The target was the HigB domain-containing protein of a bacterial toxin-antitoxin system, with the sequence: MHIIARKTLIEFAEKYPDAKAPLKRWWTVCRKNNFGSFAELKRTFGSADIVLNCLIFNIGEGKYRLVARVNFTAYRLWIKYILPHKAYEKLNLREDEKCQ

The starting binder was a nanobody (VHH) of 117 residues: QVQLQESGGGLVQAGGSLRLSCAASGSISSDDDMGWYRQAPGKQRELVAVINPEEIYYADSVKGRFTISRDNAKNTVYLQMDSLRPEDTAVYYCNAHDYLYTFQSYWGQGTQVTVSS

In silico complex, binder last:
């Protein structure tokens, strides 16, 4: 998968050092694979969810959420948010124009 | 480990140009980010530009005036700074992010850019 807005990863990993190893694992898996559908992606990321055009990944055993807009035709992930779980619970992704 | 060495800073009149260079030594992947930050006196360090295989990013304050480029054979990143303004006066830092080994950013020591009116 092509990964865009990588500065979000870097900034979050600097602020939350315990996210570095799980984000590195997430990065490595996404860079090695091209997922053409949510069903294909979910075989690799069993706890992932999808809301509109946004994928939601569990990072660090559920401590963090990574939200990325996906284009399965182009094999592209655009990172929109990386948040602690509590902050993620306050999002409404169905009304978020970044996920439209 | 990655070591970064900046060069090309100096004093220039407003409307002038400078080219910054940053040579990286150590283990750098072609998939790694390289870029430039700047810090003016009394301000926080801010992102200026970053380059990787998927994208080039510019801060809004420098779009159309600054151009980032990378020579992968030399592991060197450049910042061409045109139409310089007094507000571009800062210490400019080279930055690289290692995705392979440490998953962290590395910083150069900085080079001073001063733009006089």
């Amino acid at each position: 998968m092509h990964i865009i807005a990588r500065k979000t990863l870097i900034e979050f990993a600097e602020k939350y050092p315990d996210a570095k190893a799980p984000l590195k694992r997430w990065w490595t898996v996404c860079r090695k694979n091209n997922f053409g559908s949510f069903a294909e992606l979910k075989r690799t990321f069993g706890s992932a969810d999808i809301v509109l055009n946004c994928l939601i990944f569990n990072i660090g055993e559920g401590k963090y959420r990574l939200v990325a807009r996906v284009n399965f035709t182009a094999y592209r992930l655009w990172i929109k948010y990386i948040l602690p779980h509590k902050a993620y619970e306050k999002l409404n992704l169905r009304e978020d124009e970044k996920c439209q | 480990q990655v070591q970064l060495q900046e060069s090309g800073g100096g004093l220039v009149q407003a409307g002038g140009s400078l080219r910054l260079s940053c040579a990286a030594s150590g283990s750098i992947s072609s998939d790694d980010d390289m870029g430039w930050y700047r810090q003016a006196p009394g301000k926080q360090r801010e992102l200026v530009a970053v380059i990787n295989p998927e994208e080039i990013y510019y801060a809004d304050s420098v779009k159309g005036r600054f151009t980032i480029s990378r020579d992968n054979a030399k592991n060197t990143v450049y910042l061409q700074m045109d139409s310089l303004r007094p507000e571009d006066t800062a210490v400019y830092y080279c930055n690289a992010h290692d995705y392979l080994y440490t998953f962290q950013s590395y910083w150069g020591q900085g080079t001073q850019v001063t733009v006089s009116s």

Residues are numbered sequentially along each chain, not by an antibody scheme. The site comprised a strand (His2 to Ile4), a loop residue (Ala5) and a helical surface between Arg6 and Arg31, where basic side chains surrounded hydrophobic ones. The nanobody's CDR1 and CDR2 brought acidic residues toward the target's Arg6, Arg31 and strand, while CDR3 lay against the helices. All structures and binding effects described here were computed, not measured. Each trial altered the parent sequence, meaning the best design up to that point.

The first trial, F103L in CDR3, was computed to be unfavorable. The binder's Phe103 had rested against the target's Ala13, Lys20, Leu23 and Lys24, and the variant could not be placed reliably. Leucine is also hydrophobic, but probably lacked the broad, flat face that suited this patch.

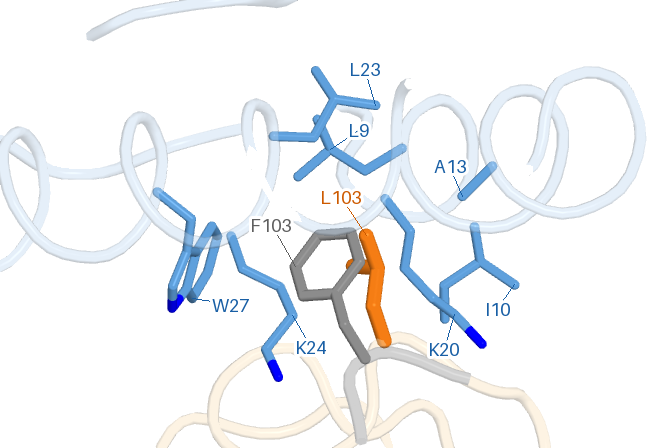
F103L beside target Ala13, Lys20, Leu23 and Lys24, with the old side chain gray, the new one orange and target residues blue. Each close-up shows one of several predicted models, with close polar atoms joined by dashes; the text counts only contacts that most of the models share.

D33E/F103A was computed to be strongly unfavorable and yielded no dependable complex. It lengthened the CDR1 side chain that formed a salt bridge with target Arg6 and also removed the Phe103 ring. Either substitution could have been responsible.

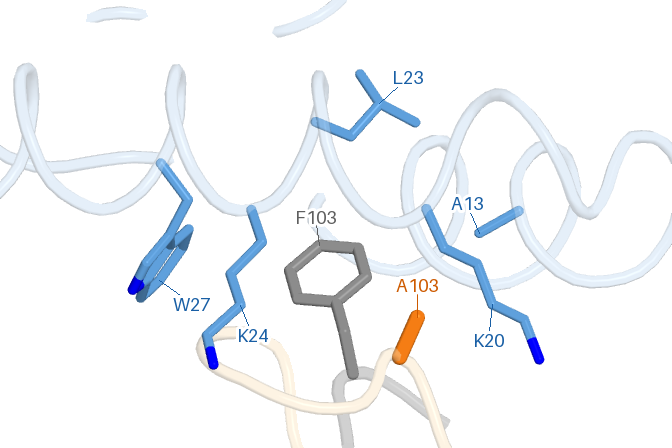
F103A, overlaid on the parent's pose, near target Ala13, Leu23 and Trp27.

For E55Y, in CDR2, the computed effect was very unfavorable. Glu55 had lain against target Ile4 and hydrogen-bonded to the backbone of Ala5. The variant's position was uncertain, perhaps because a bulky ring could not reproduce the carboxylate's approach to the main chain.

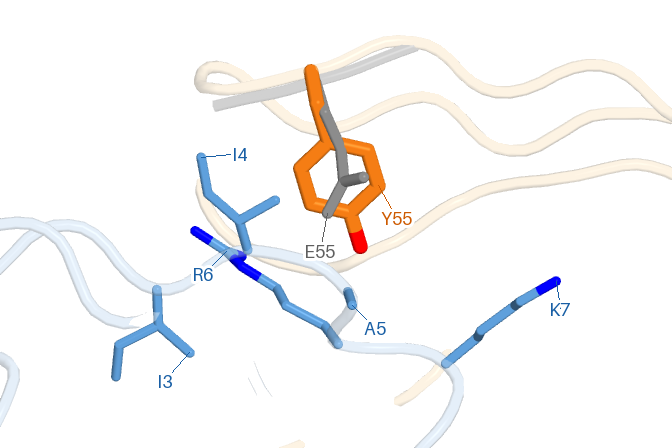
E55Y, overlaid on the parent's pose, near target Ile4 and Ala5.

D31N/F103Y was likewise computed to be highly unfavorable, with no credible binding mode. The binder's Asp31 had made a backbone hydrogen bond to target Arg6 and a salt bridge with Arg31. The trial removed its charge while adding a hydroxyl to Phe103, so the two effects could not be separated.

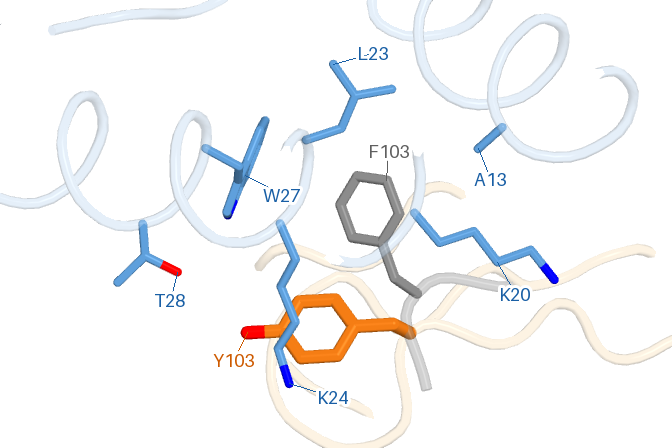
F103Y, overlaid on the parent's pose, near target Lys20, Leu23, Lys24 and Trp27.

The CDR3 pair Y99F/Y101N was computed to be favorable and gave the new parent sequence. Tyr99 had contacted target Arg6 and Trp27; Phe99 kept these and also reached Leu9 and Ile10, as might be expected of a ring without a hydroxyl in nonpolar surroundings. Asn101 preserved the backbone hydrogen bond to target Lys24. Elsewhere, the binder's framework Tyr37 gained a hydrogen bond to Glu11, His97 met Lys7, and Thr102 formed a backbone hydrogen bond to Lys20. The binder's Asp31 lost its salt bridge, and Leu100 its backbone bond to Lys24. The gain could not be assigned to either substitution alone.

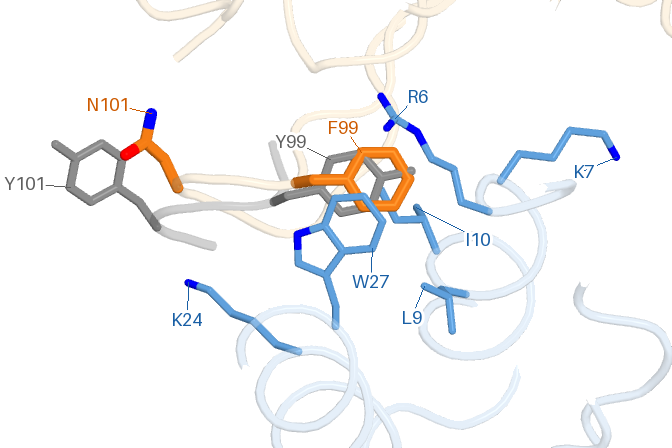
Y99F/Y101N with target Arg6, Leu9, Ile10, Lys24 and Trp27.

D31N/E54Q proved strongly unfavorable in the computation, which found no reliable arrangement of the chains. Asp31 had retained its backbone bond to target Arg6, while Glu54 of CDR2 had hydrogen-bonded to His2 and paired with Arg31. Amides preserve size but not charge, so attraction to this basic region may have weakened.

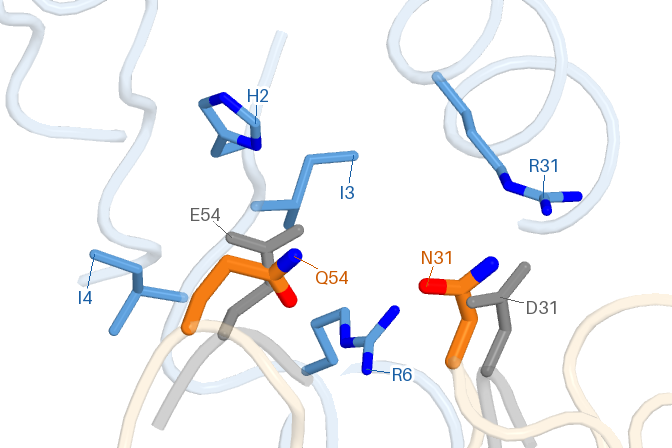
D31N/E54Q with target His2, Arg6 and Arg31.

N52L was also computed to be very unfavorable. Asn52 of CDR2 had sat against target Arg6, and the leucine variant was not docked convincingly. A small polar side chain may have been the better neighbor for a charged group.

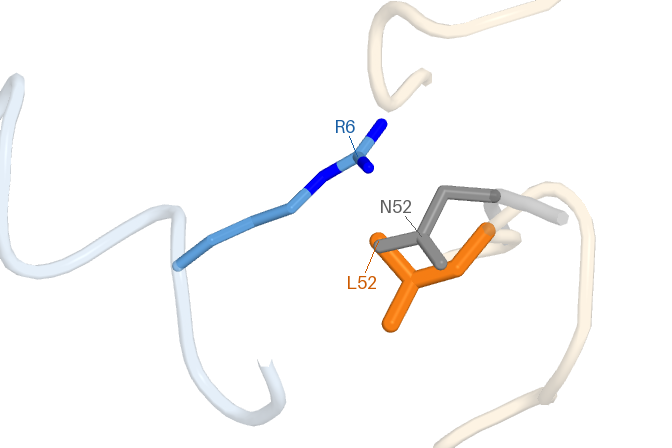
N52L, overlaid on the parent's pose, beside target Arg6.

The computed result for N52T/F99N was sharply unfavorable, again without a trustworthy complex. Both binder residues had flanked target Arg6, and Phe99 had also covered Leu9, Ile10 and Trp27. Loss of that ring was a plausible cause, although the branched threonine might have contributed.

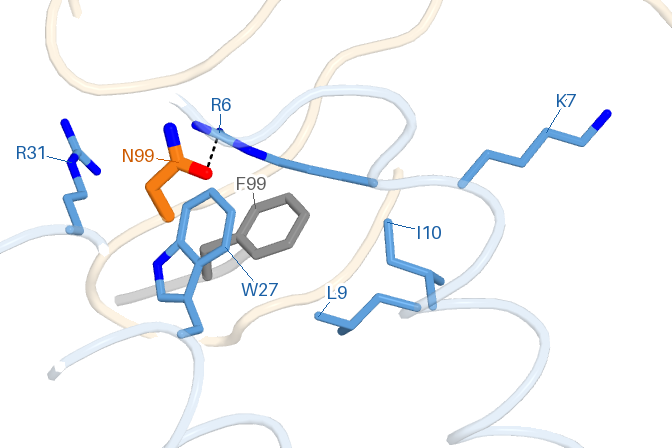
F99N among target Arg6, Leu9, Ile10 and Trp27.

L100E, in CDR3, was computed to be favorable and was carried forward. Leu100 had only grazed target Lys24, and Glu100 made similarly light contact with Lys24 and Trp27. These contacts did not explain the gain, though an acid may have suited the basic surroundings better than a little-used hydrophobic group.

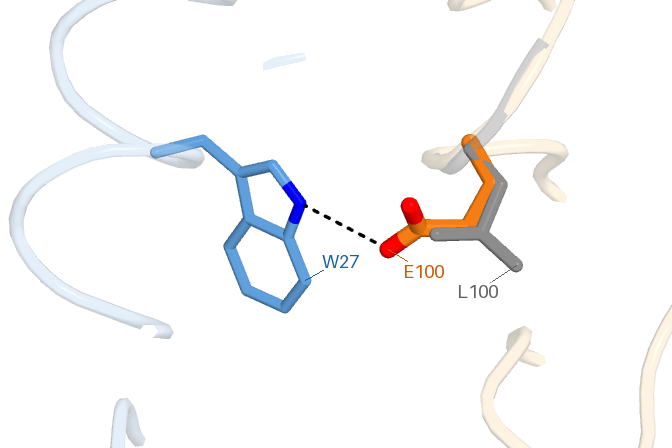
L100E beside target Trp27.

S105N had an unfavorable computed effect. Ser105 of CDR3 had hydrogen-bonded to target Glu14 through both backbone and side chain. Asn105 kept a side-chain bond and touched Ile10 but lost the backbone bond, suggesting that the shorter serine allowed a closer approach.

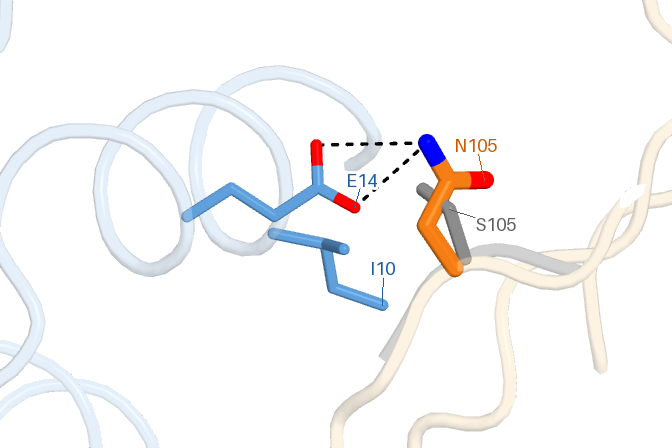
S105N with target Ile10 and Glu14.

E54V was computed to be unfavorable as well. Glu54 had lain against target His2 and hydrogen-bonded to it, whereas valine, with no polar side-chain group, merely brushed Ile3 and Ile4. The binder's His97 also left Lys7. A new salt bridge from Glu100 to target Arg31 apparently did not compensate.

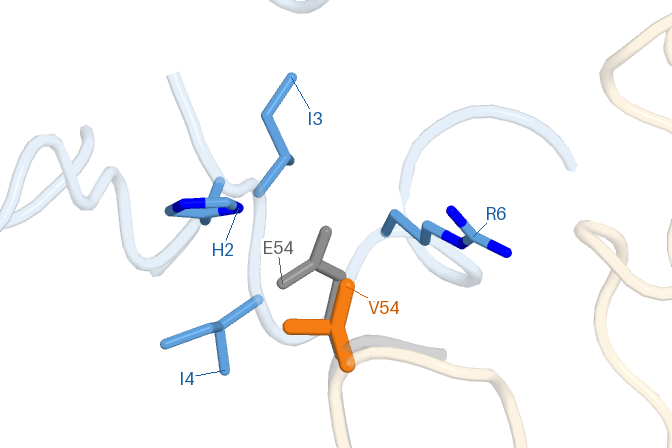
E54V beside target His2, Ile3 and Ile4.

Computation rated F103D/S105K as highly unfavorable and gave no secure placement. In this parent sequence, Phe103 contacted target Leu9, Ile10 and Trp27 in addition to its original partners. The pair put a charge into that largely nonpolar pocket and replaced the serine bonded to Glu14, and either could have been costly.

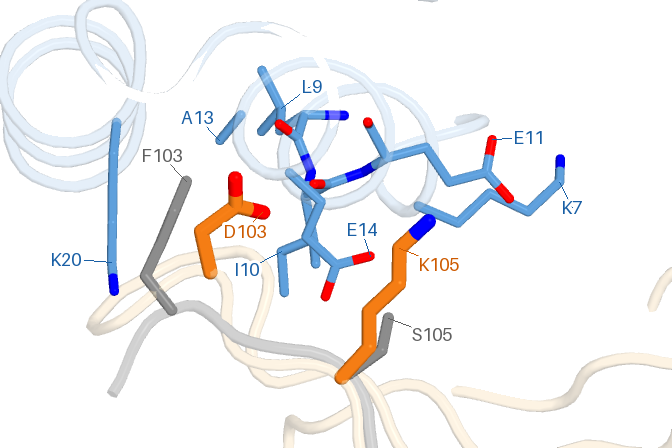
F103D/S105K, overlaid on the parent's pose, near target Ile10, Ala13, Glu14 and Lys20.

D31S/T102W was computed to be strongly unfavorable, leaving the binding mode unresolved. The binder's Asp31, still bonded to target Arg6, had by then regained its salt bridge with Arg31, which serine could not form. Tryptophan might also have disturbed the backbone bond from Thr102 to target Lys20.

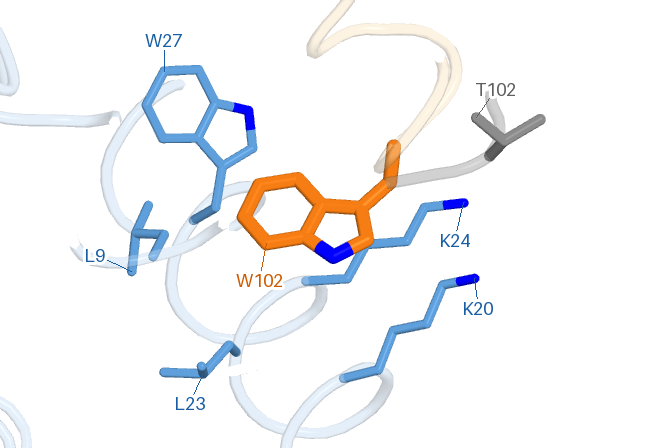
T102W near target Lys20, Leu23 and Lys24.

F103Y, now made alone, had a very unfavorable computed outcome. The variant lacked a reliable pose despite differing by only a hydroxyl. The pocket around target Leu9, Leu23 and Trp27 probably offered that group neither room nor a partner, which could also have accounted for the D31N/F103Y result.

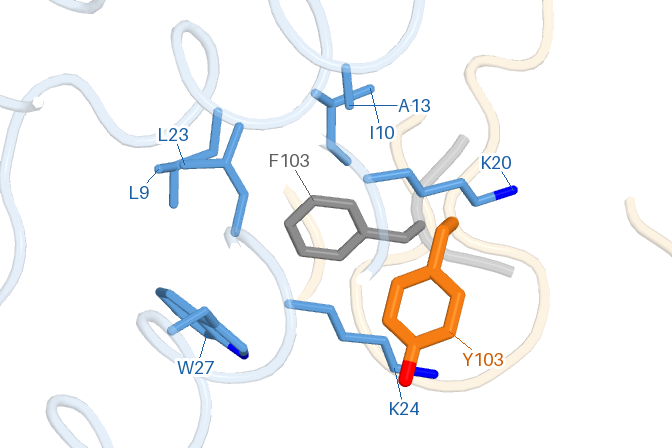
F103Y, overlaid on the parent's pose, among target Leu9, Ile10, Leu23 and Trp27.

Q104Y, in CDR3, was computed to be unfavorable. Gln104 had made only marginal contact with target Ile10, Glu14 and Lys20, while tyrosine lay more firmly against Lys20. The contacts gave no clear reason for the decline.

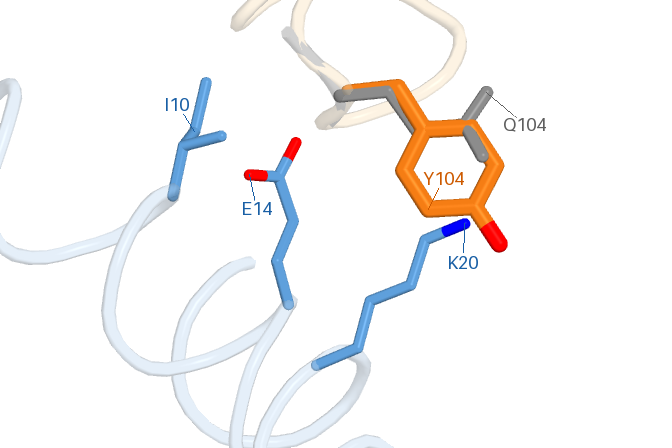
Q104Y with target Ile10, Glu14 and Lys20.

D98E was computed to be favorable and entered the parent sequence. Both acids at this CDR3 position only skimmed target Ile10, and the neighboring Phe99 lost its contact with Leu9. The benefit was not evident from the contacts and may have arisen indirectly, through the shape of the loop.

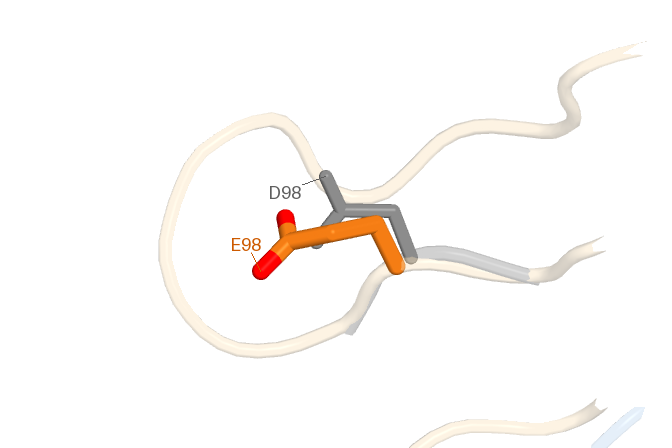
D98E, with no target residue close enough to be drawn.

With E55K, the computed effect was strongly unfavorable. Lysine lost the glutamate's hydrogen bond to the target's Ala5 backbone and made only faint contact with Ile4 and Trp78. Together with E55Y, this suggested a need for a carboxylate to accept that bond.

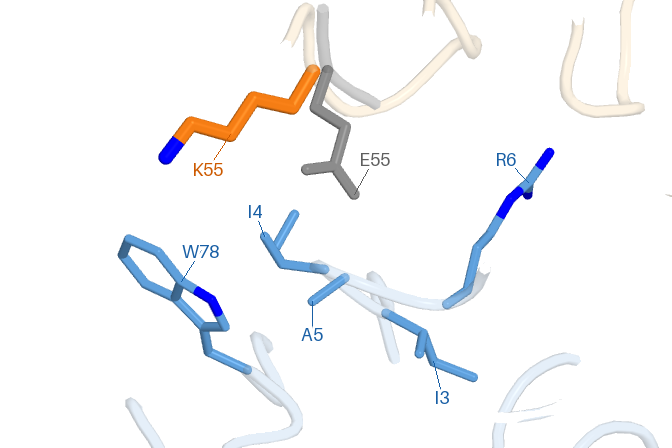
E55K near target Ile4, Ala5 and Trp78.

F99Q was computed to be very unfavorable, and no dependable complex emerged. Phe99 had fitted against target Arg6, Ile10 and Trp27. A flexible amide presumably could not replace a ring able to lie against both arginine and hydrophobic groups, consistent with the earlier variant containing F99N.

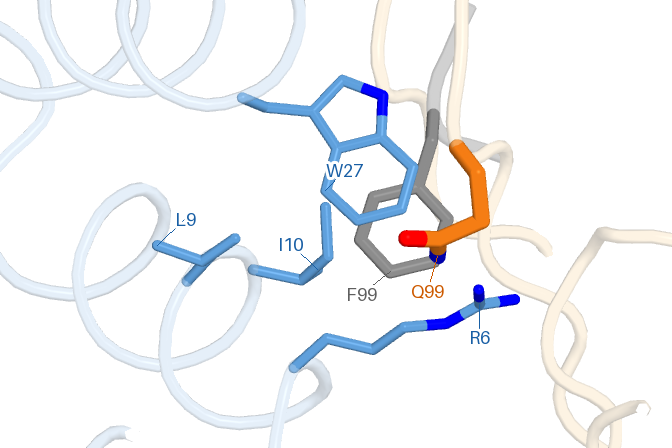
F99Q, overlaid on the parent's pose, near target Arg6, Ile10 and Trp27.

F103E was computed to be highly unfavorable, with no convincing position on the target. Although target Lys20 and Lys24 bordered the pocket that Phe103 had filled, its lining was largely nonpolar, and burying a carboxylate there was probably costly.

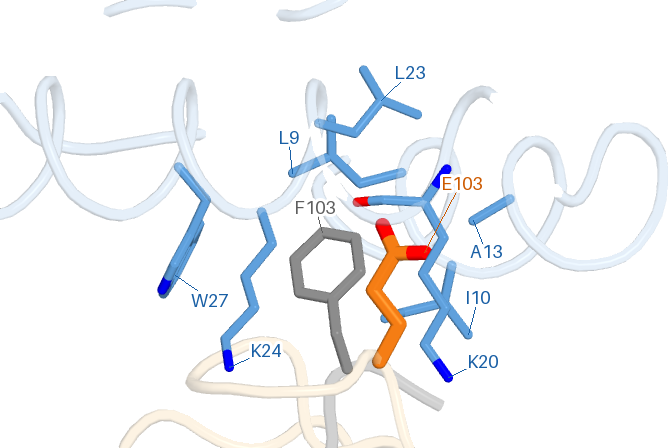
F103E, overlaid on the parent's pose, among target Leu9, Lys20, Leu23, Lys24 and Trp27.

The best design overall therefore carried D98E/Y99F/L100E/Y101N, all in CDR3: QVQLQESGGGLVQAGGSLRLSCAASGSISSDDDMGWYRQAPGKQRELVAVINPEEIYYADSVKGRFTISRDNAKNTVYLQMDSLRPEDTAVYYCNAHEFENTFQSYWGQGTQVTVSS

Its predicted binding was far more favorable than that of the starting nanobody, and its interface was modelled with confidence. In that model, the binder's Glu100 hydrogen-bonded to target Trp27, Glu54 paired with Arg31, and framework Leu47 lay against Lys7.

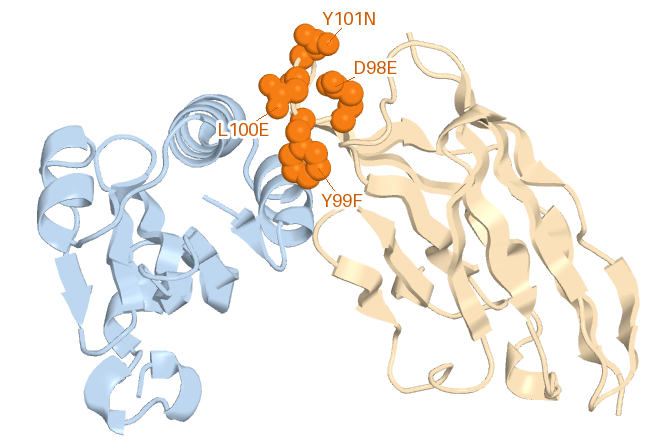
The final complex, with the target pale blue, the binder pale orange and side chains that differ from the start as orange spheres.

Overall, the predictions favored an aromatic core with acidic and polar residues around it. The binder's Phe103 filled the pocket lined by target Leu9, Ile10, Ala13, Leu23 and Trp27 and tolerated none of the replacements tried, while Phe99 spanned Arg6, Ile10 and Trp27. Glu54 and Glu55 suited the target's His2 and Ala5 backbone, and the small Ser105 suited Glu14. Asp31, Asp33 and Asn52 surrounded target Arg6, although the two aspartates were never tested alone. Binder residues 101 and 102 contributed backbone hydrogen bonds to Lys24 and Lys20, and glutamate was preferred at the lightly contacting positions 98 and 100. The predictions argued against shrinking the Phe103 ring, making either phenylalanine polar, removing the CDR2 acids, placing leucine at position 52, or enlarging residues 104 and 105.